# Mutations in a minibinder designed against a Thalassospira immunity protein 63 domain

The starting design was an 87-residue minibinder that laid two helices against its target, an immunity protein 63 domain-containing protein from Thalassospira.

Target sequence: MNDLEERIKECYARLNKRLSGKSGKFPFEFFIRDDAGYYHIEYNDSGKISFVGTDRGRDTCRYETYDVCELMYWIFKGAAFSRGQAYEFEHRHSTNDPRRIWFPKAVEEISKISPEWAERMKTEQEEILQVHPFVDDPFGVTKKDH

Starting binder sequence: MEETEEEREERERLIKELEEYIKELEELIKEQRKLYKRLWKLIKNSGLMDAKTQRKFNKVYSEFRAVEYKILEVIYKIKIAIKKLEK

Predicted structure:
Amino acid sequence: MNDLEERIKECYARLNKRLSGKSGKFPFEFFIRDDAGYYHIEYNDSGKISFVGTDRGRDTCRYETYDVCELMYWIFKGAAFSRGQAYEFEHRHSTNDPRRIWFPKAVEEISKISPEWAERMKTEQEEILQVHPFVDDPFGVTKKDH
Amino acid sequence: MEETEEEREERERLIKELEEYIKELEELIKEQRKLYKRLWKLIKNSGLMDAKTQRKFNKVYSEFRAVEYKILEVIYKIKIAIKKLEK
């Protein structure tokens, strides 16, 4: 009896429709590792869900939660980032830090699903920028030296 | 008004250094073109609707950015070498 897998798939389908206009096929395997650097999902009898990234048979990351909504945030944060980066790639026009374009675009994309998630993502991006500020000309190649 | 032996040896060293940087830049540009094509294929084929395609795009985009960063670094090194030759 595996109601958790069905709840995860149903949540994904509903939320993916908000982002992309279609429910889509659930793209993650349960308990089957993806050696090409993709994610799979694990869970245990206590209801703990693991979102596991692997590469060449090794874990690269492992995010754990008891909350299907938290799992959904991680999944759709990745989708929003990809859409933001694609937008930046298609509209790039300078040597400025590309995050100046794709950070706000990713927030815009995830806001189609949840305004609350958009605010959460904006806060996470601000924390990243405190540690890794924007760098528009990393080597000063556009500036004149003395 | 006369170039010293030391000055001639430095000039020759800098010219050789520039040749090496130009070769490096050519290889980086080839790699960037390869990654550019892969990014466009991922965007065109799926529209980033599939999670596996989205994750692959993120990885290739990161590699593309890393190559862009290296290109800027090599250009910087070339600029430094040219400045030294002008002295």

All structures and effects on binding were computed from predictions of the interface, and none was measured.

Tyr36, Leu39, Trp40 and Ile43 of the binder's first helix gathered around target Phe89. The second helix ran from target Pro27, past the helix bearing Ser82, Gln85 and Glu88, to the target loop containing Pro138, Phe139 and Val141. Each trial mutated the best binder so far, called the parent.

## Trial 1

Mutating arginine 65 to lysine and leucine 72 to isoleucine was computed to be strongly unfavorable. Arg65 had touched target Pro98, near the like-charged Arg92, and Leu72 had rested on target Pro138 and Phe139. Although both replacements were conservative, the variant could not be placed reliably, leaving the cause unresolved.

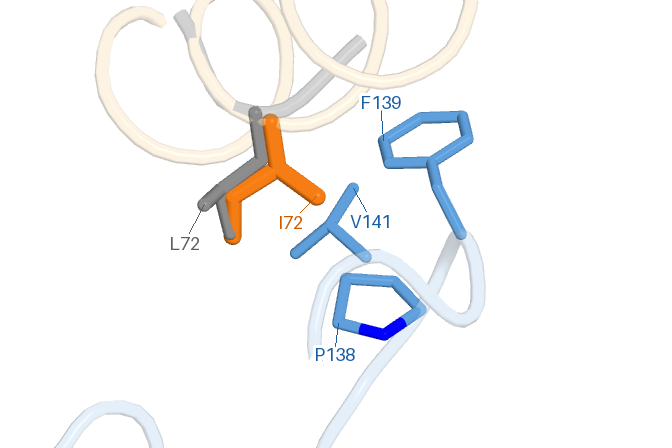
Leucine 72 to isoleucine, overlaid on the parent's pose near target Pro138, Phe139 and Val141, with the old side chain gray, the new orange and target residues blue. Throughout, dashed lines are the polar contacts of just the one model drawn; some don't hold up in repeat predictions, and the text doesn't count them.

## Trial 2

With asparagine 58 changed to threonine, predicted binding was much stronger. Asn58, in the second helix, had hydrogen-bonded to target Ser82; threonine bonded to both Ser82 and Gln85. Its compact, hydroxyl-bearing side chain probably fitted this polar patch better. The variant became the parent.

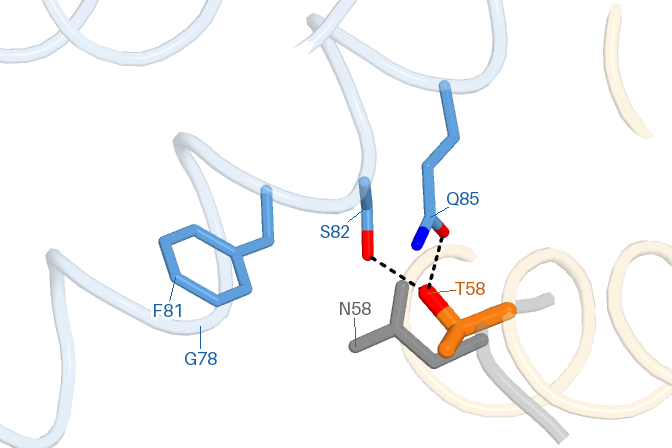
Asparagine 58 to threonine, with target Phe81, Ser82 and Gln85.

## Trial 3

Alanine 51 to valine with tyrosine 61 to threonine had a large negative predicted effect. Ala51 had touched target Pro27, while Tyr61 had lain against target Gln85 and Phe89 and hydrogen-bonded to Glu88. No dependable pose emerged. Threonine probably lacked tyrosine's reach, though valine may also have contributed.

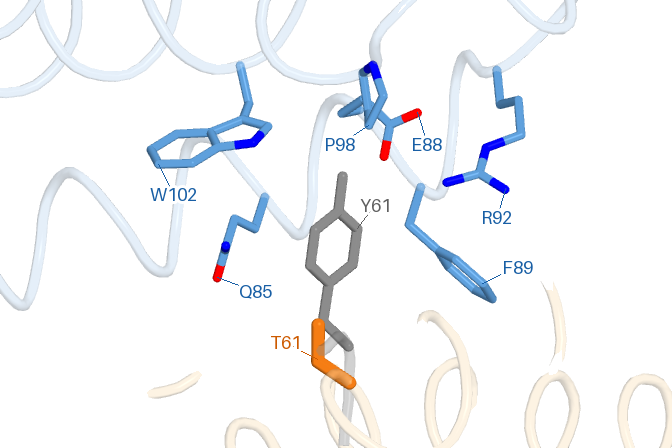
Tyrosine 61 to threonine, with target Gln85, Glu88 and Phe89.

## Trial 4

Predicted binding was far weaker after mutating tyrosine 36 to phenylalanine and tyrosine 61 to leucine. Phe36 still contacted target Phe89, but Leu61 lost target Glu88 and Phe89, retaining only Gln85. Binder Gln54 and Arg55 also lost hydrogen bonds, suggesting a wider loosening.

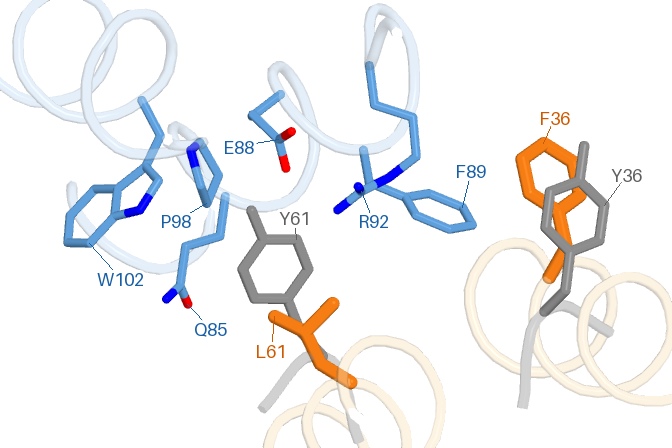
Tyrosine 36 to phenylalanine and tyrosine 61 to leucine, with target Gln85, Glu88 and Phe89.

## Trial 5

Leucine 39 to tryptophan was computed to be highly unfavorable. Leu39 had sat against target Phe89, and the variant had no well-defined pose. The bulky indole may have crowded the binder side chains surrounding that ring.

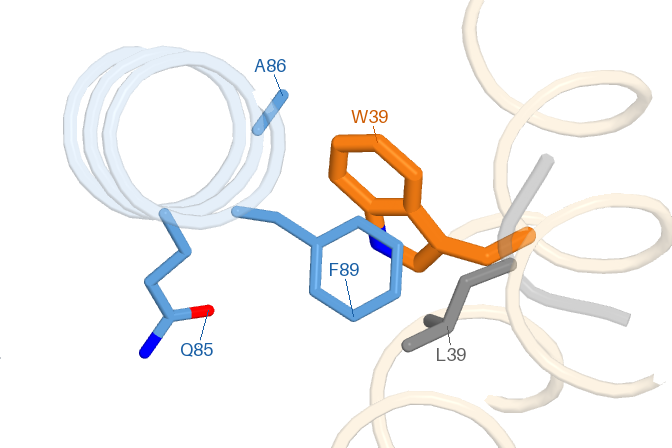
Leucine 39 to tryptophan, with target Gln85, Ala86 and Phe89.

## Trial 6

Tyrosine 61 to leucine, alone, made predicted binding much weaker. Leucine again touched only target Gln85, and a new salt bridge from binder Arg65 to target Glu88 did not compensate. This mutation could therefore account for trial 4, probably because it removed both ring packing and a hydroxyl for Glu88.

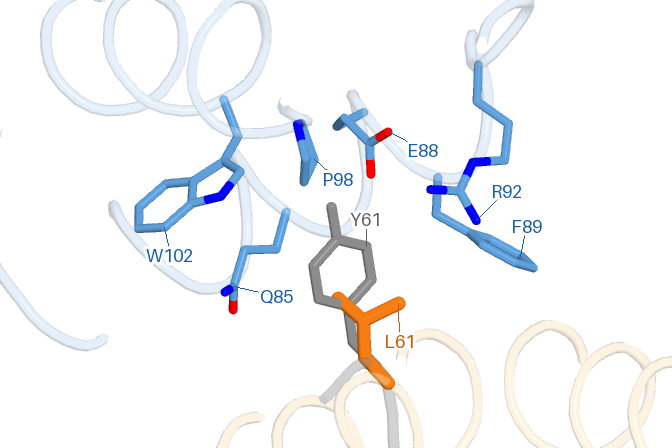
Tyrosine 61 to leucine, with target Gln85, Glu88 and Phe89.

## Trial 7

The predicted effect of leucine 39 to tyrosine with tyrosine 69 to isoleucine was negative. Tyr39 kept target Phe89 and added a hydrogen bond to the Gln85 backbone, but neighboring binder Ile43 lost target Phe89 and Glu90. Ile69 held target Pro138 but lost Phe139. Either packing loss may have outweighed the new bonds, which included Arg65's to the target backbone.

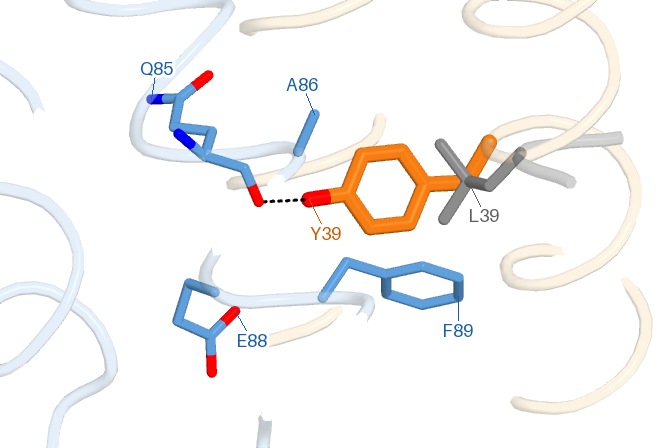
Leucine 39 to tyrosine, with target Gln85, Ala86 and Phe89.

## Trial 8

Leucine 72 to tyrosine with glutamate 73 to isoleucine was computed to be very unfavorable. Leu72 had nestled among target Thr95, Pro138, Phe139 and Val141; tyrosine kept only the first two. Position 73 touched target Phe139 before and after. A poor fit of the rigid ring was plausible, although neither mutation was isolated.

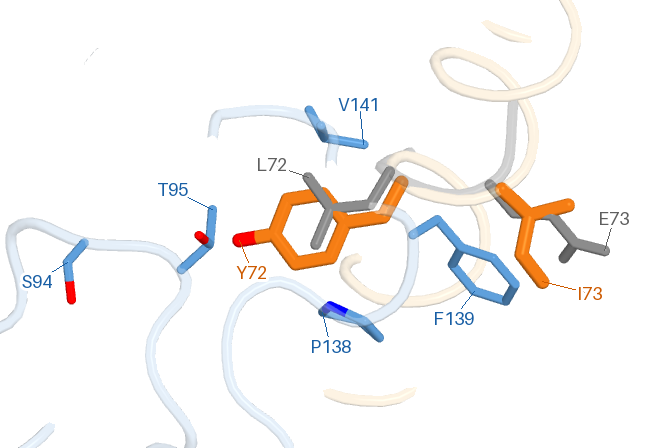
Leucine 72 to tyrosine and glutamate 73 to isoleucine, with target Thr95, Pro138, Phe139 and Val141.

## Trial 9

Changing phenylalanine 64 to asparagine and glutamate 68 to glutamine greatly weakened predicted binding. Phe64 had contacted target Phe89 and Arg92, and Glu68 had formed a salt bridge with that arginine. The variant's placement was uncertain; losing the ring, the charge or both may have been responsible.

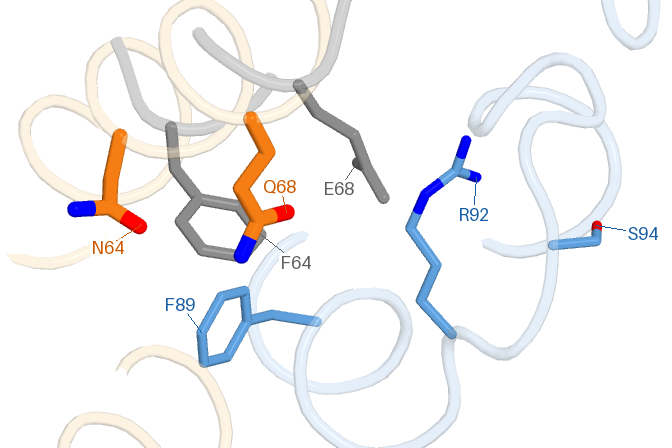
Phenylalanine 64 to asparagine and glutamate 68 to glutamine, with target Phe89 and Arg92.

## Trial 10

Tyrosine 36 to glutamate with methionine 49 to glutamine was computed to be favorable. Glu36 preserved contact with target Phe89 and added a salt bridge to Arg92. In the binder's loop, Gln49 traded methionine's contact with target Ser20 for a hydrogen bond to Arg83. Either pairing with an arginine may have helped, even as binder Gln54 and Thr58 lost bonds to target Ser82. Both mutations were carried forward.

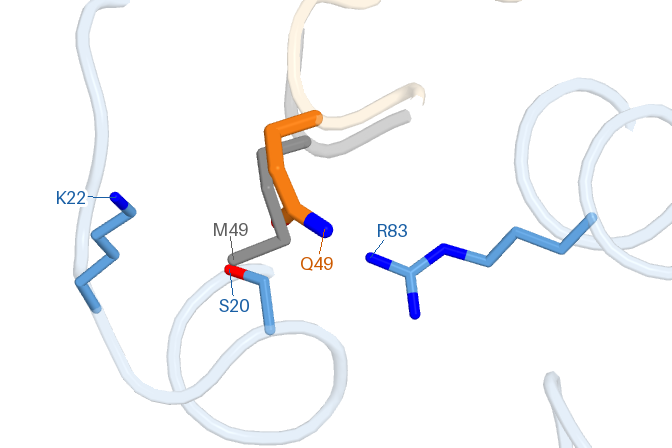
Methionine 49 to glutamine, with target Ser20, Lys22 and Arg83.

## Trial 11

Predicted binding was stronger with arginine 55 to histidine and arginine 65 to serine. Like arginine, His55 hydrogen-bonded to the target Gly37 backbone and lay against Tyr38 and Tyr39. Ser65 gave up target Glu88 and Pro98 and found no consistent partner. Binder Gln54 and Thr58 regained their bonds to target Ser82, and Glu68 replaced Glu36 in bridging to target Arg92. Removing positive charge near Arg92 may have helped, but the contributions were not separated. This variant became the parent.

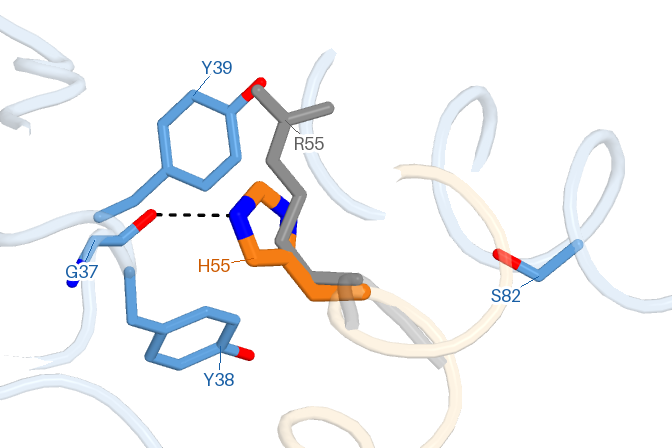
Arginine 55 to histidine, with target Gly37, Tyr38 and Tyr39.

## Trial 12

Leucine 39 to aspartate with glutamate 73 to arginine had a strongly negative predicted effect. The original residues had contacted target Phe89 and Phe139, respectively, and the variant adopted no reliable pose. A short, charged aspartate was probably a poor neighbor for Phe89, though Arg73 could not be excluded as a cause.

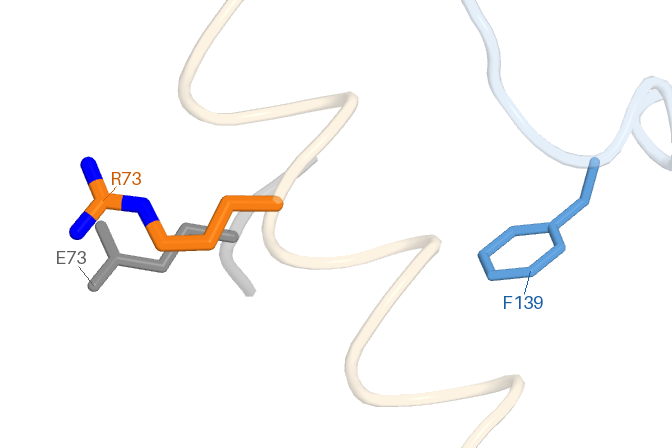
Glutamate 73 to arginine, with target Phe139.

## Trial 13

Mutating glutamate 36 to aspartate and phenylalanine 57 to methionine weakened predicted binding. The shorter Asp36 only grazed target Phe89. Met57 kept target Ala86 and gained Ser82, but lost Gln85 and Phe89. Both mutations thus reduced coverage of Phe89, a likely reason for the decline.

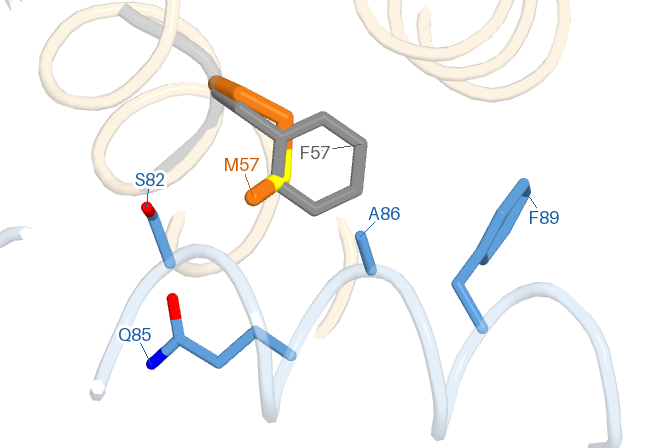
Phenylalanine 57 to methionine, with target Ser82, Gln85, Ala86 and Phe89.

## Trial 14

Phenylalanine 64 to histidine with glutamate 73 to arginine left predicted binding essentially unchanged, and the parent was retained. His64 lost target Phe89 and merely brushed Arg92, while Arg73 kept target Phe139. Unless the effects cancelled, both mutations were tolerated, pointing to Asp39 as the liability in trial 12.

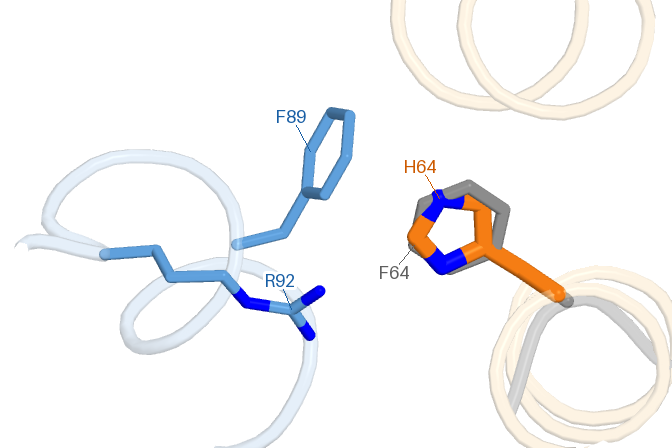
Phenylalanine 64 to histidine, with target Phe89 and Arg92.

## Trial 15

Tryptophan 40 to arginine with tyrosine 61 to glutamine was computed to be markedly unfavorable. Arg40 kept target Phe89 but lost Glu90. Tyr61 had packed against target Gln85 and Trp102 and bonded to Glu88, whereas glutamine made only glancing contacts. Polarity alone apparently could not replace tyrosine, although Arg40 may have shared the cost.

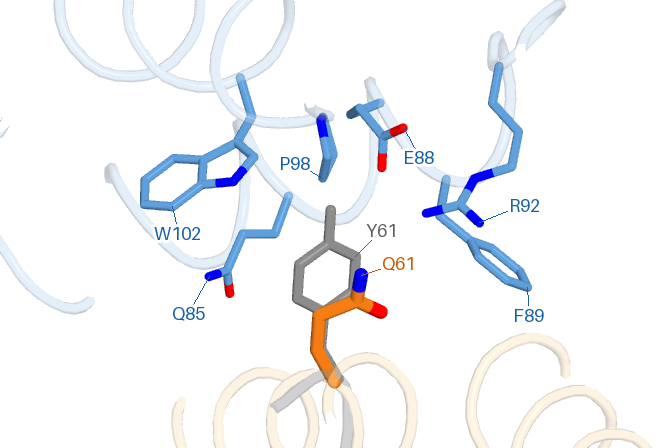
Tyrosine 61 to glutamine, with target Gln85, Glu88 and Trp102.

## Trial 16

The predicted effect of lysine 79 to arginine was about neutral. Lysine's salt bridge to target Asp145 gave way to hydrogen bonds with the Gly140 and Val141 backbone, plus packing against Val141. The exchange at this edge of the interface seemed even, and lysine was kept.

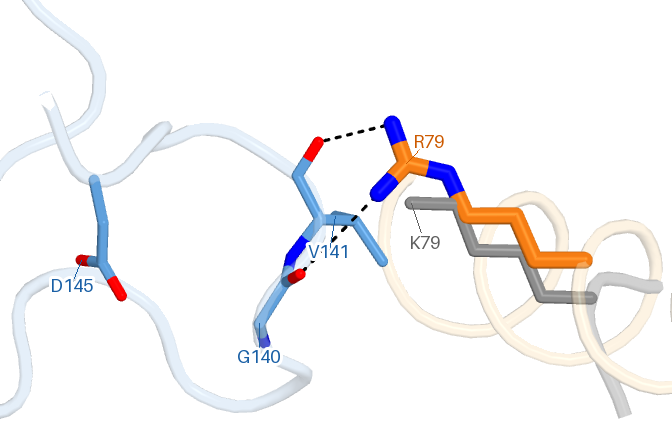
Lysine 79 to arginine, with target Gly140, Val141 and Asp145.

## Trial 17

With leucine 39 mutated to arginine, predicted binding was far weaker. Leucine had lain against target Phe89, and the variant could not be positioned with confidence. As with the other replacements here, the site seemed to prefer a medium-sized, nonpolar side chain.

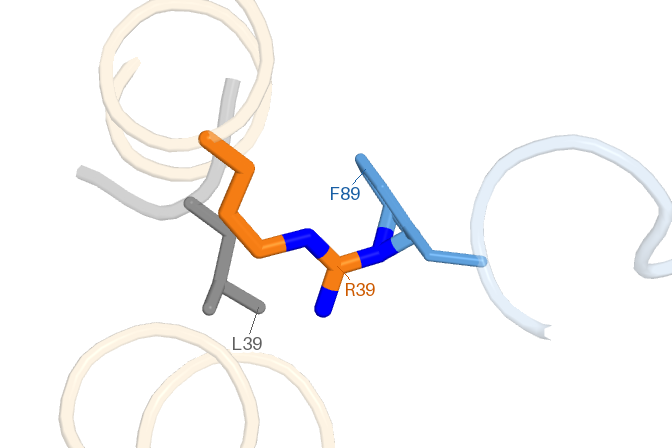
Leucine 39 to arginine, with target Phe89.

## Final design

The best design came from trial 11 and carried Glu36, Gln49, His55, Thr58 and Ser65. Its interface was confidently modelled, and its predicted binding was much stronger than that of the starting design.

Final binder sequence: MEETEEEREERERLIKELEEYIKELEELIKEQRKLEKRLWKLIKNSGLQDAKTQHKFTKVYSEFSAVEYKILEVIYKIKIAIKKLEK

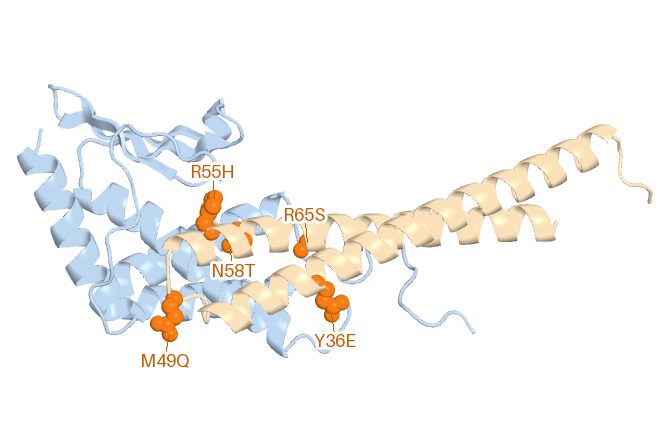
The final complex, with the target pale blue, the binder pale orange and side chains differing from the start as orange spheres.

## What the target asked of a binder

The predictions favored nonpolar packing around target Phe89, supplied by binder Leu39, Trp40, Ile43 and Phe57, with Phe64 apparently more replaceable. Along the same target helix, they favored Tyr61, whose hydroxyl reached Glu88, and the small, polar Thr58, which bonded to Ser82 and Gln85. Binder Tyr69, Leu72 and Tyr76 covered the target loop around Phe139, though their individual importance was not isolated.

An acidic side chain at binder position 36 or 68 paired with target Arg92, and the best design had no positive charge at nearby position 65. Position 79 accepted either lysine or arginine. The predictions argued most clearly against bulky or charged replacements for Leu39 and against removing the phenol ring of Tyr61.